The target is a VOC domain-containing protein from Bacillales.

Target sequence: MKTPIQNRIHTIFIHVSDLKASAHWYADLLGQEVDLDDVTRPVHTIPVADYTSLTLDAGPEGEHKDIVPARFPIFNFHADDIHEAHGYVEGIGIEVVQPITSFDDFSFFTVKDPDGHLIMICTG

Starting minibinder sequence: NLLYGKLSKEKQERIDRIFEEFEEHYDKYISEMRKNGASDDDIMDMANILYQAFYLAIDEVIR

This is the structural model for those sequences.
Amino acid sequence: MKTPIQNRIHTIFIHVSDLKASAHWYADLLGQEVDLDDVTRPVHTIPVADYTSLTLDAGPEGEHKDIVPARFPIFNFHADDIHEAHGYVEGIGIEVVQPITSFDDFSFFTVKDPDGHLIMICTG
Amino acid sequence: NLLYGKLSKEKQERIDRIFEEFEEHYDKYISEMRKNGASDDDIMDMANILYQAFYLAIDEVIR
Repeated sequence: MKTPIQNRIHTIFIHVSDLKASAHWYADLLGQEVDLDDVTRPVHTIPVADYTSLTLDAGPEGEHKDIVPARFPIFNFHADDIHEAHGYVEGIGIEVVQPITSFDDFSFFTVKDPDGHLIMICTG
Repeated sequence: NLLYGKLSKEKQERIDRIFEEFEEHYDKYISEMRKNGASDDDIMDMANILYQAFYLAIDEVIR
């Protein structure tokens, strides 16, 4: 039976405590421009593909979120050259959780965002 | 594993290498973290990262 649900992810939600700080951090990670004056609660959306976005969710004004990140990455970003990507993130001061690690021709490293969300960068 | 036996020789060798690399990475990273006094939570995070990447690497060969 053909499903009416399209086989693509529309939105990945990332719950954050400081919307402007996180918007800046993800813009730096992804090499995108952001006007922080346009970043206002409750959410800020970052395009990452034609039909897929990251939505940072701090909630409405006055809300305080107790962020408890997953104990593992729940998605990853891709890089063609893992060494170039690693050098880039270190060059902009992003903390690397573990160094470049390889399984056969698959290589990756992991960073933490401002709330402690684990973000994997990988080849493959 | 029955699926492993149906894979090409080249894919079987890549799977074997991935298992060896996992053991090496796990022993190296966890051993260094314990020596440096890392918390149990930090050690678990590293283990989860390594297992998830290991499963992804295996899946990429099989696919």

All structures and binding outcomes here are computed from models of the interface, not measured.

Is binding lost with asparagine in place of the binder's Asp41? In the starting design, our first template, this residue of helix 3 forms a salt bridge and a backbone hydrogen bond with the target's Arg71.

Prediction: No, it's preserved. Asn41 gives up the salt bridge but keeps the hydrogen bond and rests against Arg71, so the charge seems dispensable here. The template stays.

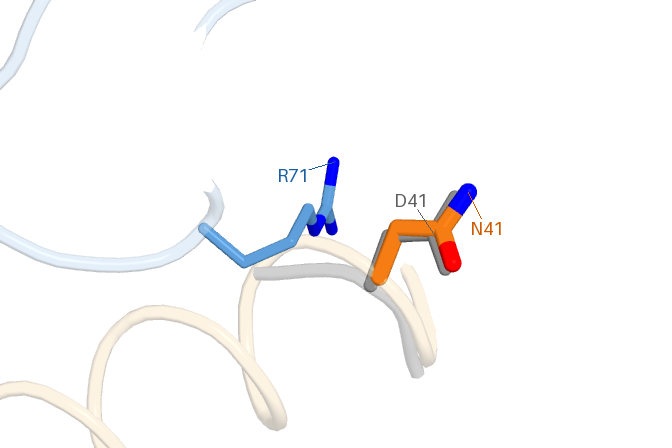
Asparagine in place of Asp41, beside Arg71, with the old side chain gray, the new one orange and target residues blue. These views use one predicted model apiece and draw its polar contacts as dashes; the text counts only contacts that most of the models share.

Do tryptophan in place of His25, serine in place of Asp42 and leucine in place of Ala53 impair binding? His25, in helix 2, lies against the target's Thr101 and Phe103 and hydrogen-bonds to its Ser102 backbone. In helix 3, Asp42 has no lasting partner, while Ala53 meets the target's Phe103 and Phe108.

Prediction: Yes, severely. The candidate cannot be placed reliably on the target, so its contacts are unknown. Leucine may be too big for the space beside the phenylalanines, but any of the edits could be responsible.

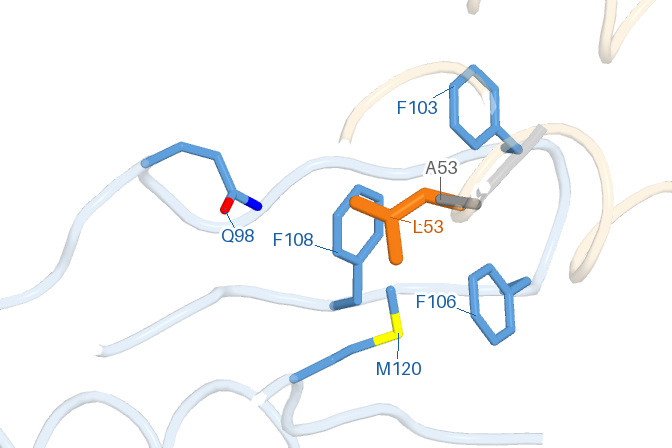
Leucine in place of Ala53, laid onto the template's pose near the target's Phe103, Phe106 and Phe108.

How does glutamine in place of Ala57 alter recognition of the target? This alanine in helix 3 nestles against the target's Phe103 and Phe106.

Prediction: Recognition worsens. Gln57 reaches both rings, but the binder's Arg14 loses some contact with the target's Asp104 and Asp105, and its Gln52 stops packing against Pro73. A longer, polar side chain probably fits this aromatic spot poorly.

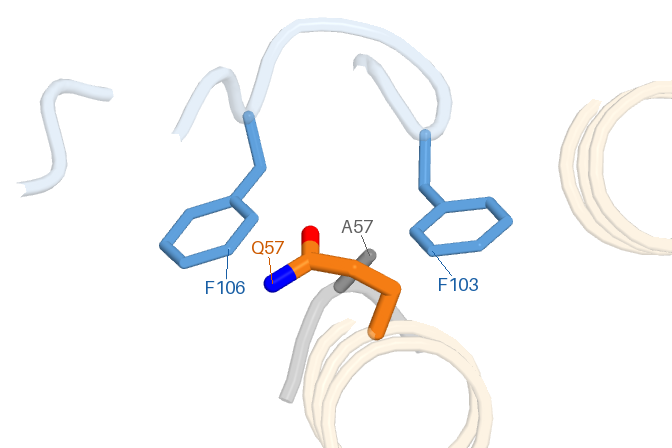
Glutamine in place of Ala57, with the target's Phe103 and Phe106.

Would isoleucine in place of Asp45 tighten or loosen the grip on the target? The aspartate, in helix 3, forms a salt bridge with the target's Arg71.

Prediction: Tighten it. Ile45 lies against the target's Arg71 and Leu118, while the binder's Ile49 shifts from Leu118 to Pro73. Arginine has a greasy stem beneath its charged tip, and covering that stem along with a leucine may be worth more than the salt bridge. This candidate becomes the template.

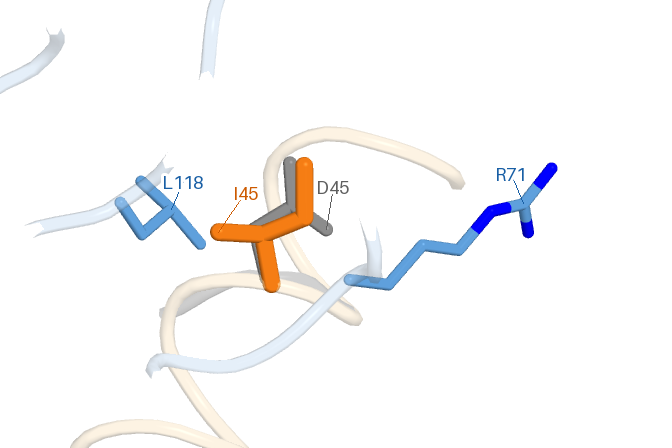
Isoleucine in place of Asp45, with the target's Arg71 and Leu118.

Is affinity likely to rise or fall with glutamate in place of both Asp41 and Met44, and glutamine in place of Glu60? All sit in helix 3. Asp41 pairs with the target's Arg71, Met44 leans on that arginine, and Glu60 lies near the like-charged Asp105 of the target.

Prediction: Likely to rise. Glu41 and Glu44 both form salt bridges with Arg71, and the neutral Gln60 just brushes Phe106. Added attraction at one end of the helix and less repulsion at the other could each help, though their shares cannot be separated. All three edits enter the template.

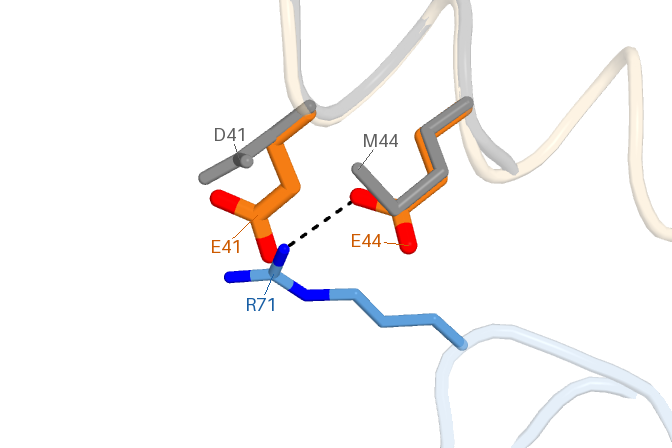
Glutamates in place of Asp41 and Met44, around the target's Arg71.

Is binding lost with isoleucine in place of both Leu50 and Leu56? In helix 3, Leu50 grazes the target's Thr101, Phe103 and Phe108, and Leu56 rests on its Phe106.

Prediction: Yes, binding declines. Ile56 still meets Phe106, but Ile50 grazes only Phe103, and the binder's Ala57 comes away from Phe106. Isoleucine is as hydrophobic as leucine but branches nearer the backbone, so shape is the likely problem at one or both positions.

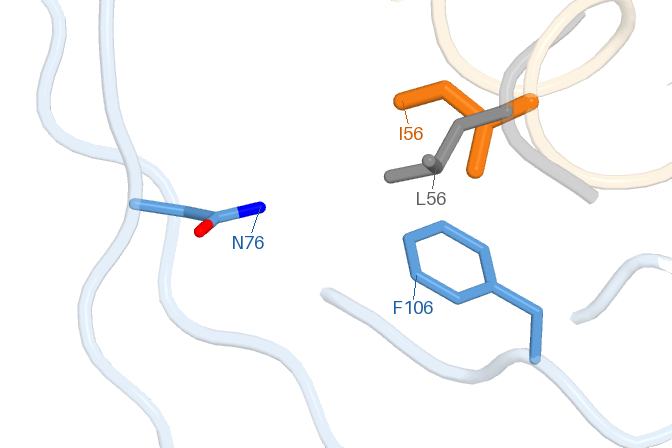
Isoleucine in place of Leu56, with the target's Asn76 and Phe106.

Do leucine in place of Glu41, phenylalanine in place of Met46 and aspartate in place of Asn48 impair binding? Along helix 3, Glu41 pairs with the target's Arg71 and Met46 touches its Gln98. Asn48 lies against the target's Arg71 and Phe72, hydrogen-bonding to the arginine's backbone.

Prediction: Yes, greatly. Phe46 reaches Gln98 and Pro99, but Leu41 and Asp48 hardly meet Arg71. The binder's Ile45 also leaves Leu118, and its Ile49 leaves Phe108 and Thr110. Aspartate cannot donate asparagine's hydrogen bond and the new ring may displace the helix, though no edit is tested alone.

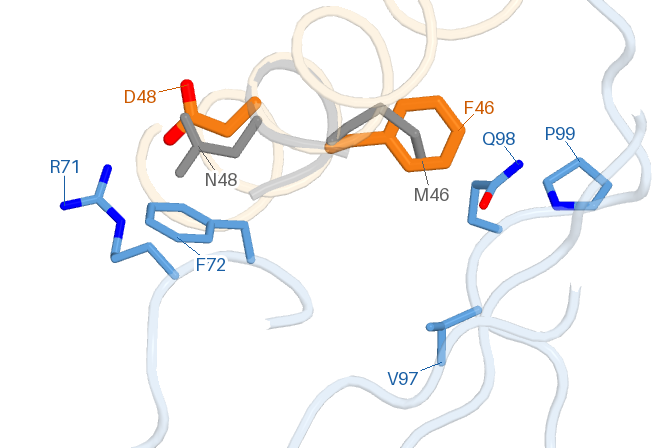
Phenylalanine in place of Met46 and aspartate in place of Asn48, with the target's Arg71, Phe72, Gln98 and Pro99.

How does lysine in place of Arg14 alter recognition? This arginine in helix 2 forms salt bridges with Asp104 and Asp105, in a loop of the target.

Prediction: Recognition is essentially unchanged. Lys14 keeps the positive charge but makes only glancing contact with the aspartates, suggesting that these particular bridges contribute little. The template keeps its arginine.

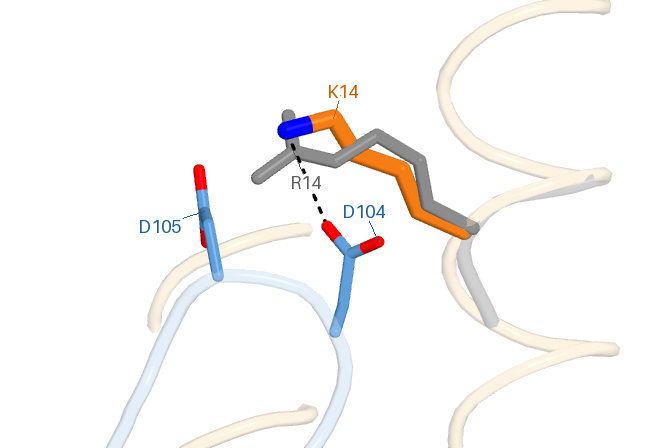
Lysine in place of Arg14, with the target's Asp104 and Asp105.

Would tyrosine in place of both Phe22 and His25 tighten or loosen the grip? Both residues of helix 2 touch the target's Phe103, and His25 also meets Thr101 and hydrogen-bonds to the Ser102 backbone.

Prediction: Tighten it. Both tyrosines lie against Phe103, and Tyr25 keeps Thr101 while giving up the hydrogen bond. The binder's Ile49 now reaches Gln98, and its Leu50 settles on Phe108. The pair may seat both helices more snugly on the target's strands, though neither tyrosine can be credited alone. This candidate is the new template.

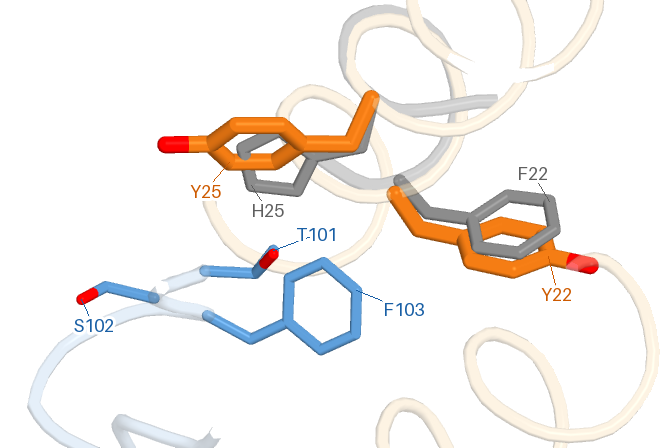
Tyrosines in place of Phe22 and His25, with the target's Thr101, Ser102 and Phe103.

Is a candidate with serine in place of Ala57 likely to gain or lose affinity? The alanine still sits against the target's Phe103 and Phe106.

Prediction: Likely to lose it. Ser57 scarcely reaches either ring, and the binder's Leu50 slips off Phe108. Being small is apparently not enough, perhaps because a hydroxyl is poorly satisfied in these nonpolar surroundings.

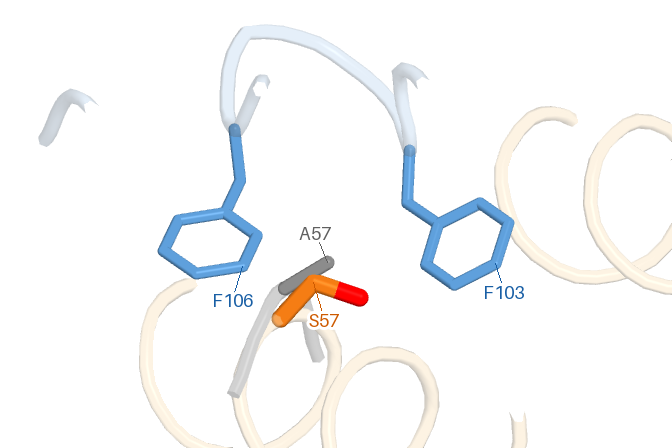
Serine in place of Ala57, with the target's Phe103 and Phe106.

Is binding lost with isoleucine in place of that same Ala57, beside the target's Phe103 and Phe106?

Prediction: Yes, binding declines. Ile57 touches both rings and the binder's Tyr29 gains a hydrogen bond to the Ile100 backbone, but its Ile18 loses Phe103 and its Asn48 loses Phe72. Taken together, glutamine, serine and isoleucine suggest that this position needs to be both small and nonpolar.

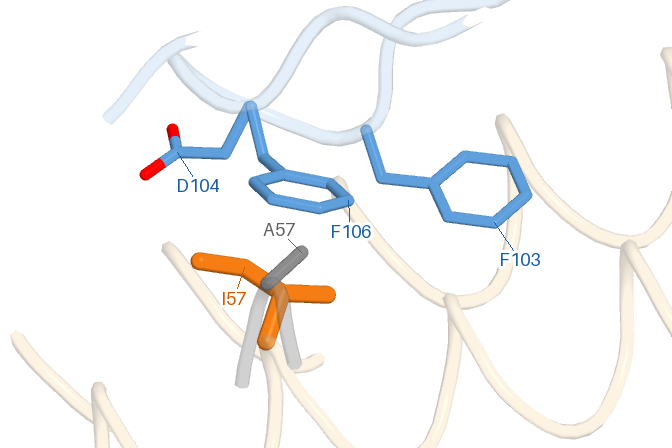
Isoleucine in place of Ala57, with the target's Phe103, Asp104 and Phe106.

Do tyrosine in place of Ile45 and phenylalanine in place of Leu50 impair binding? In helix 3, Ile45 covers the target's Arg71 and Leu118, and Leu50 meets its Phe108.

Prediction: Yes, badly. Tyr45 keeps Arg71 but loses Leu118. Phe50 touches Phe108 and Thr101, while the binder's Tyr29 loses both its packing and its hydrogen bond with that threonine. One or both rings may be too bulky, with Phe50 possibly crowding Tyr29 out.

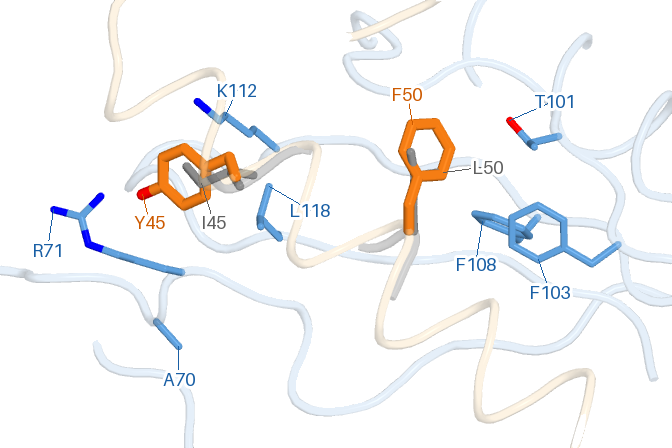
Tyrosine in place of Ile45 and phenylalanine in place of Leu50, with the target's Arg71, Thr101, Phe108 and Leu118.

How do alanine in place of Arg17, phenylalanine in place of Gln52 and methionine in place of Gln60 alter recognition? Arg17, in helix 2, pairs with the target's Asp104. In helix 3, Gln52 hydrogen-bonds to the target's Pro73 backbone and Gln60 rests on its Phe106.

Prediction: Recognition worsens. Ala17 has no lasting contact, Phe52 lies against Phe72, and Met60 reaches Phe106 and Gly124. The binder's Leu50 also leaves Phe108. The new nonpolar contacts seemingly fail to repay the lost salt bridge and hydrogen bond, though the cost cannot be assigned to one edit.

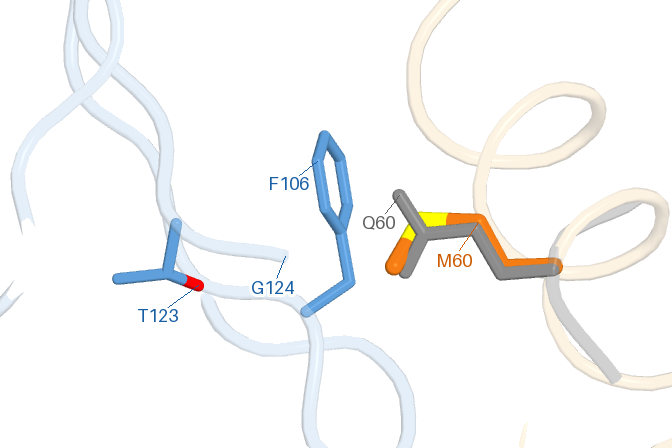
Methionine in place of Gln60, with the target's Phe106, Thr123 and Gly124.

Would isoleucine in place of Met46 tighten or loosen the grip? The methionine, in helix 3, lies against the target's Gln98.

Prediction: Loosen it. Ile46 touches the same glutamine, so the contacts do not explain the decline. Methionine's flexible, unbranched chain may simply fit better.

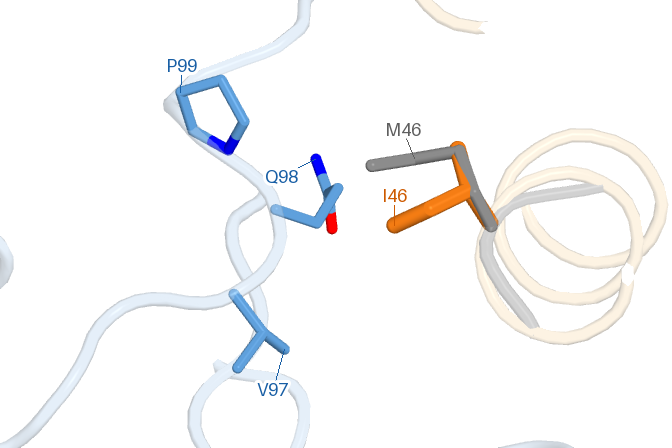
Isoleucine in place of Met46, with the target's Val97, Gln98 and Pro99.

Is affinity likely to rise or fall with proline in place of Tyr29, glutamate in place of Asn48 and isoleucine in place of Leu50? Tyr29, in helix 2, covers the target's Pro99 and Thr101 and hydrogen-bonds to the latter. Asn48 holds the target's Arg71 backbone and touches Phe72, and Leu50 meets its Phe108.

Prediction: Likely to fall sharply. No dependable bound arrangement emerges from which to read contacts. Proline tends to break helices and glutamate cannot donate asparagine's hydrogen bond, so there is more than one plausible cause.

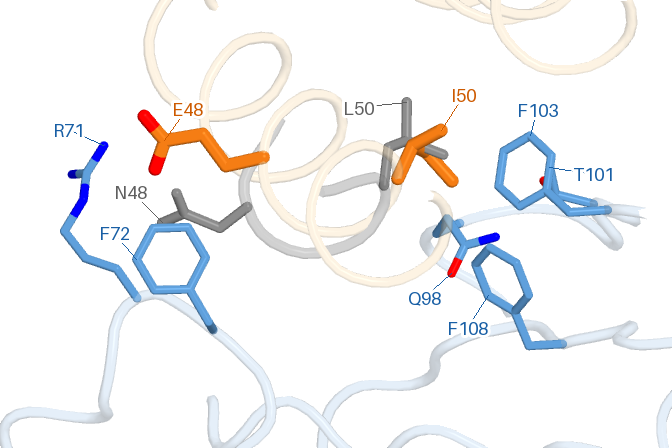
Glutamate in place of Asn48 and isoleucine in place of Leu50, with the target's Arg71, Phe72, Phe103 and Phe108.

Is binding lost with arginine in place of Val61? This valine, late in helix 3, only skims the target's Asp104.

Prediction: Yes, binding declines. Arg61 forms salt bridges with Asp104 and Asp105, but the binder's Arg14 stops packing on Asp104 and its Leu50 leaves Phe108. The new arginine may compete for a loop that Arg14 and Arg17 already serve, disturbing the packing further in.

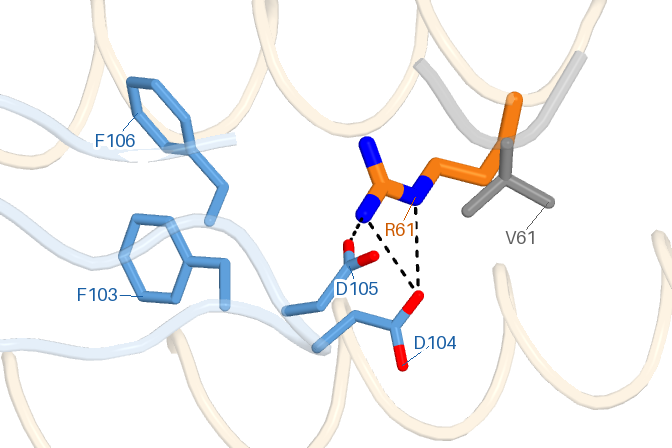
Arginine in place of Val61, with the target's Phe103, Asp104, Asp105 and Phe106.

The best design overall is therefore the template carrying Tyr22, Tyr25, Glu41, Glu44, Ile45 and Gln60. It has a confidently modelled interface and is predicted to bind far better than the starting design.

Final sequence: NLLYGKLSKEKQERIDRIFEEYEEYYDKYISEMRKNGASDEDIEIMANILYQAFYLAIDQVIR

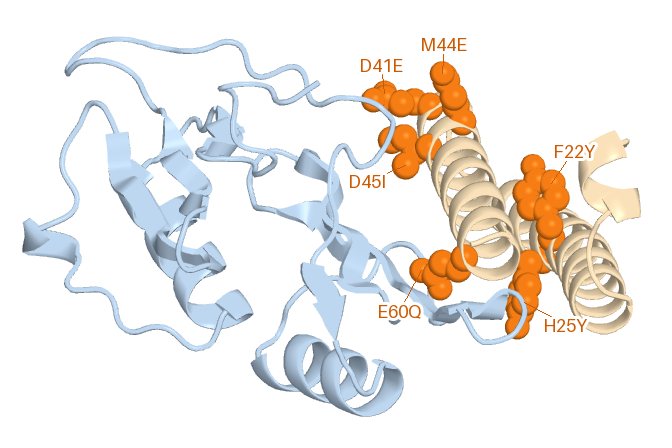
The final complex, with the target pale blue, the binder pale orange and side chains that differ from the start as orange spheres.

What does this target want from a binder? The predictions favor close, nonpolar packing over its Phe103, Phe106 and Phe108. On the binder, that means tyrosines at 22 and 25 as a pair, Ile49, leucines at 50 and 56, and a small nonpolar alanine at 57 and probably at 53. Alongside, they favor keeping Tyr29 at the target's Thr101 and Met46 at its Gln98.

Around the target's Arg71, they favor isoleucine at binder position 45, which also reaches Leu118, flanked by glutamates at 41 and 44, with Asn48 and Gln52 hydrogen-bonding to the loop's backbone. Near the target's Asp104 and Asp105, they favor the existing Arg17, arginine or lysine at 14, and a neutral residue at 60.

The edits to avoid, by these predictions, are larger or polar residues at 57, isoleucine at 46 and an extra arginine at 61. Rings at 45, 46 or 50, isoleucine at 50 or 56, acids at 48 and proline at 29 are also suspect, though each appears only alongside other edits.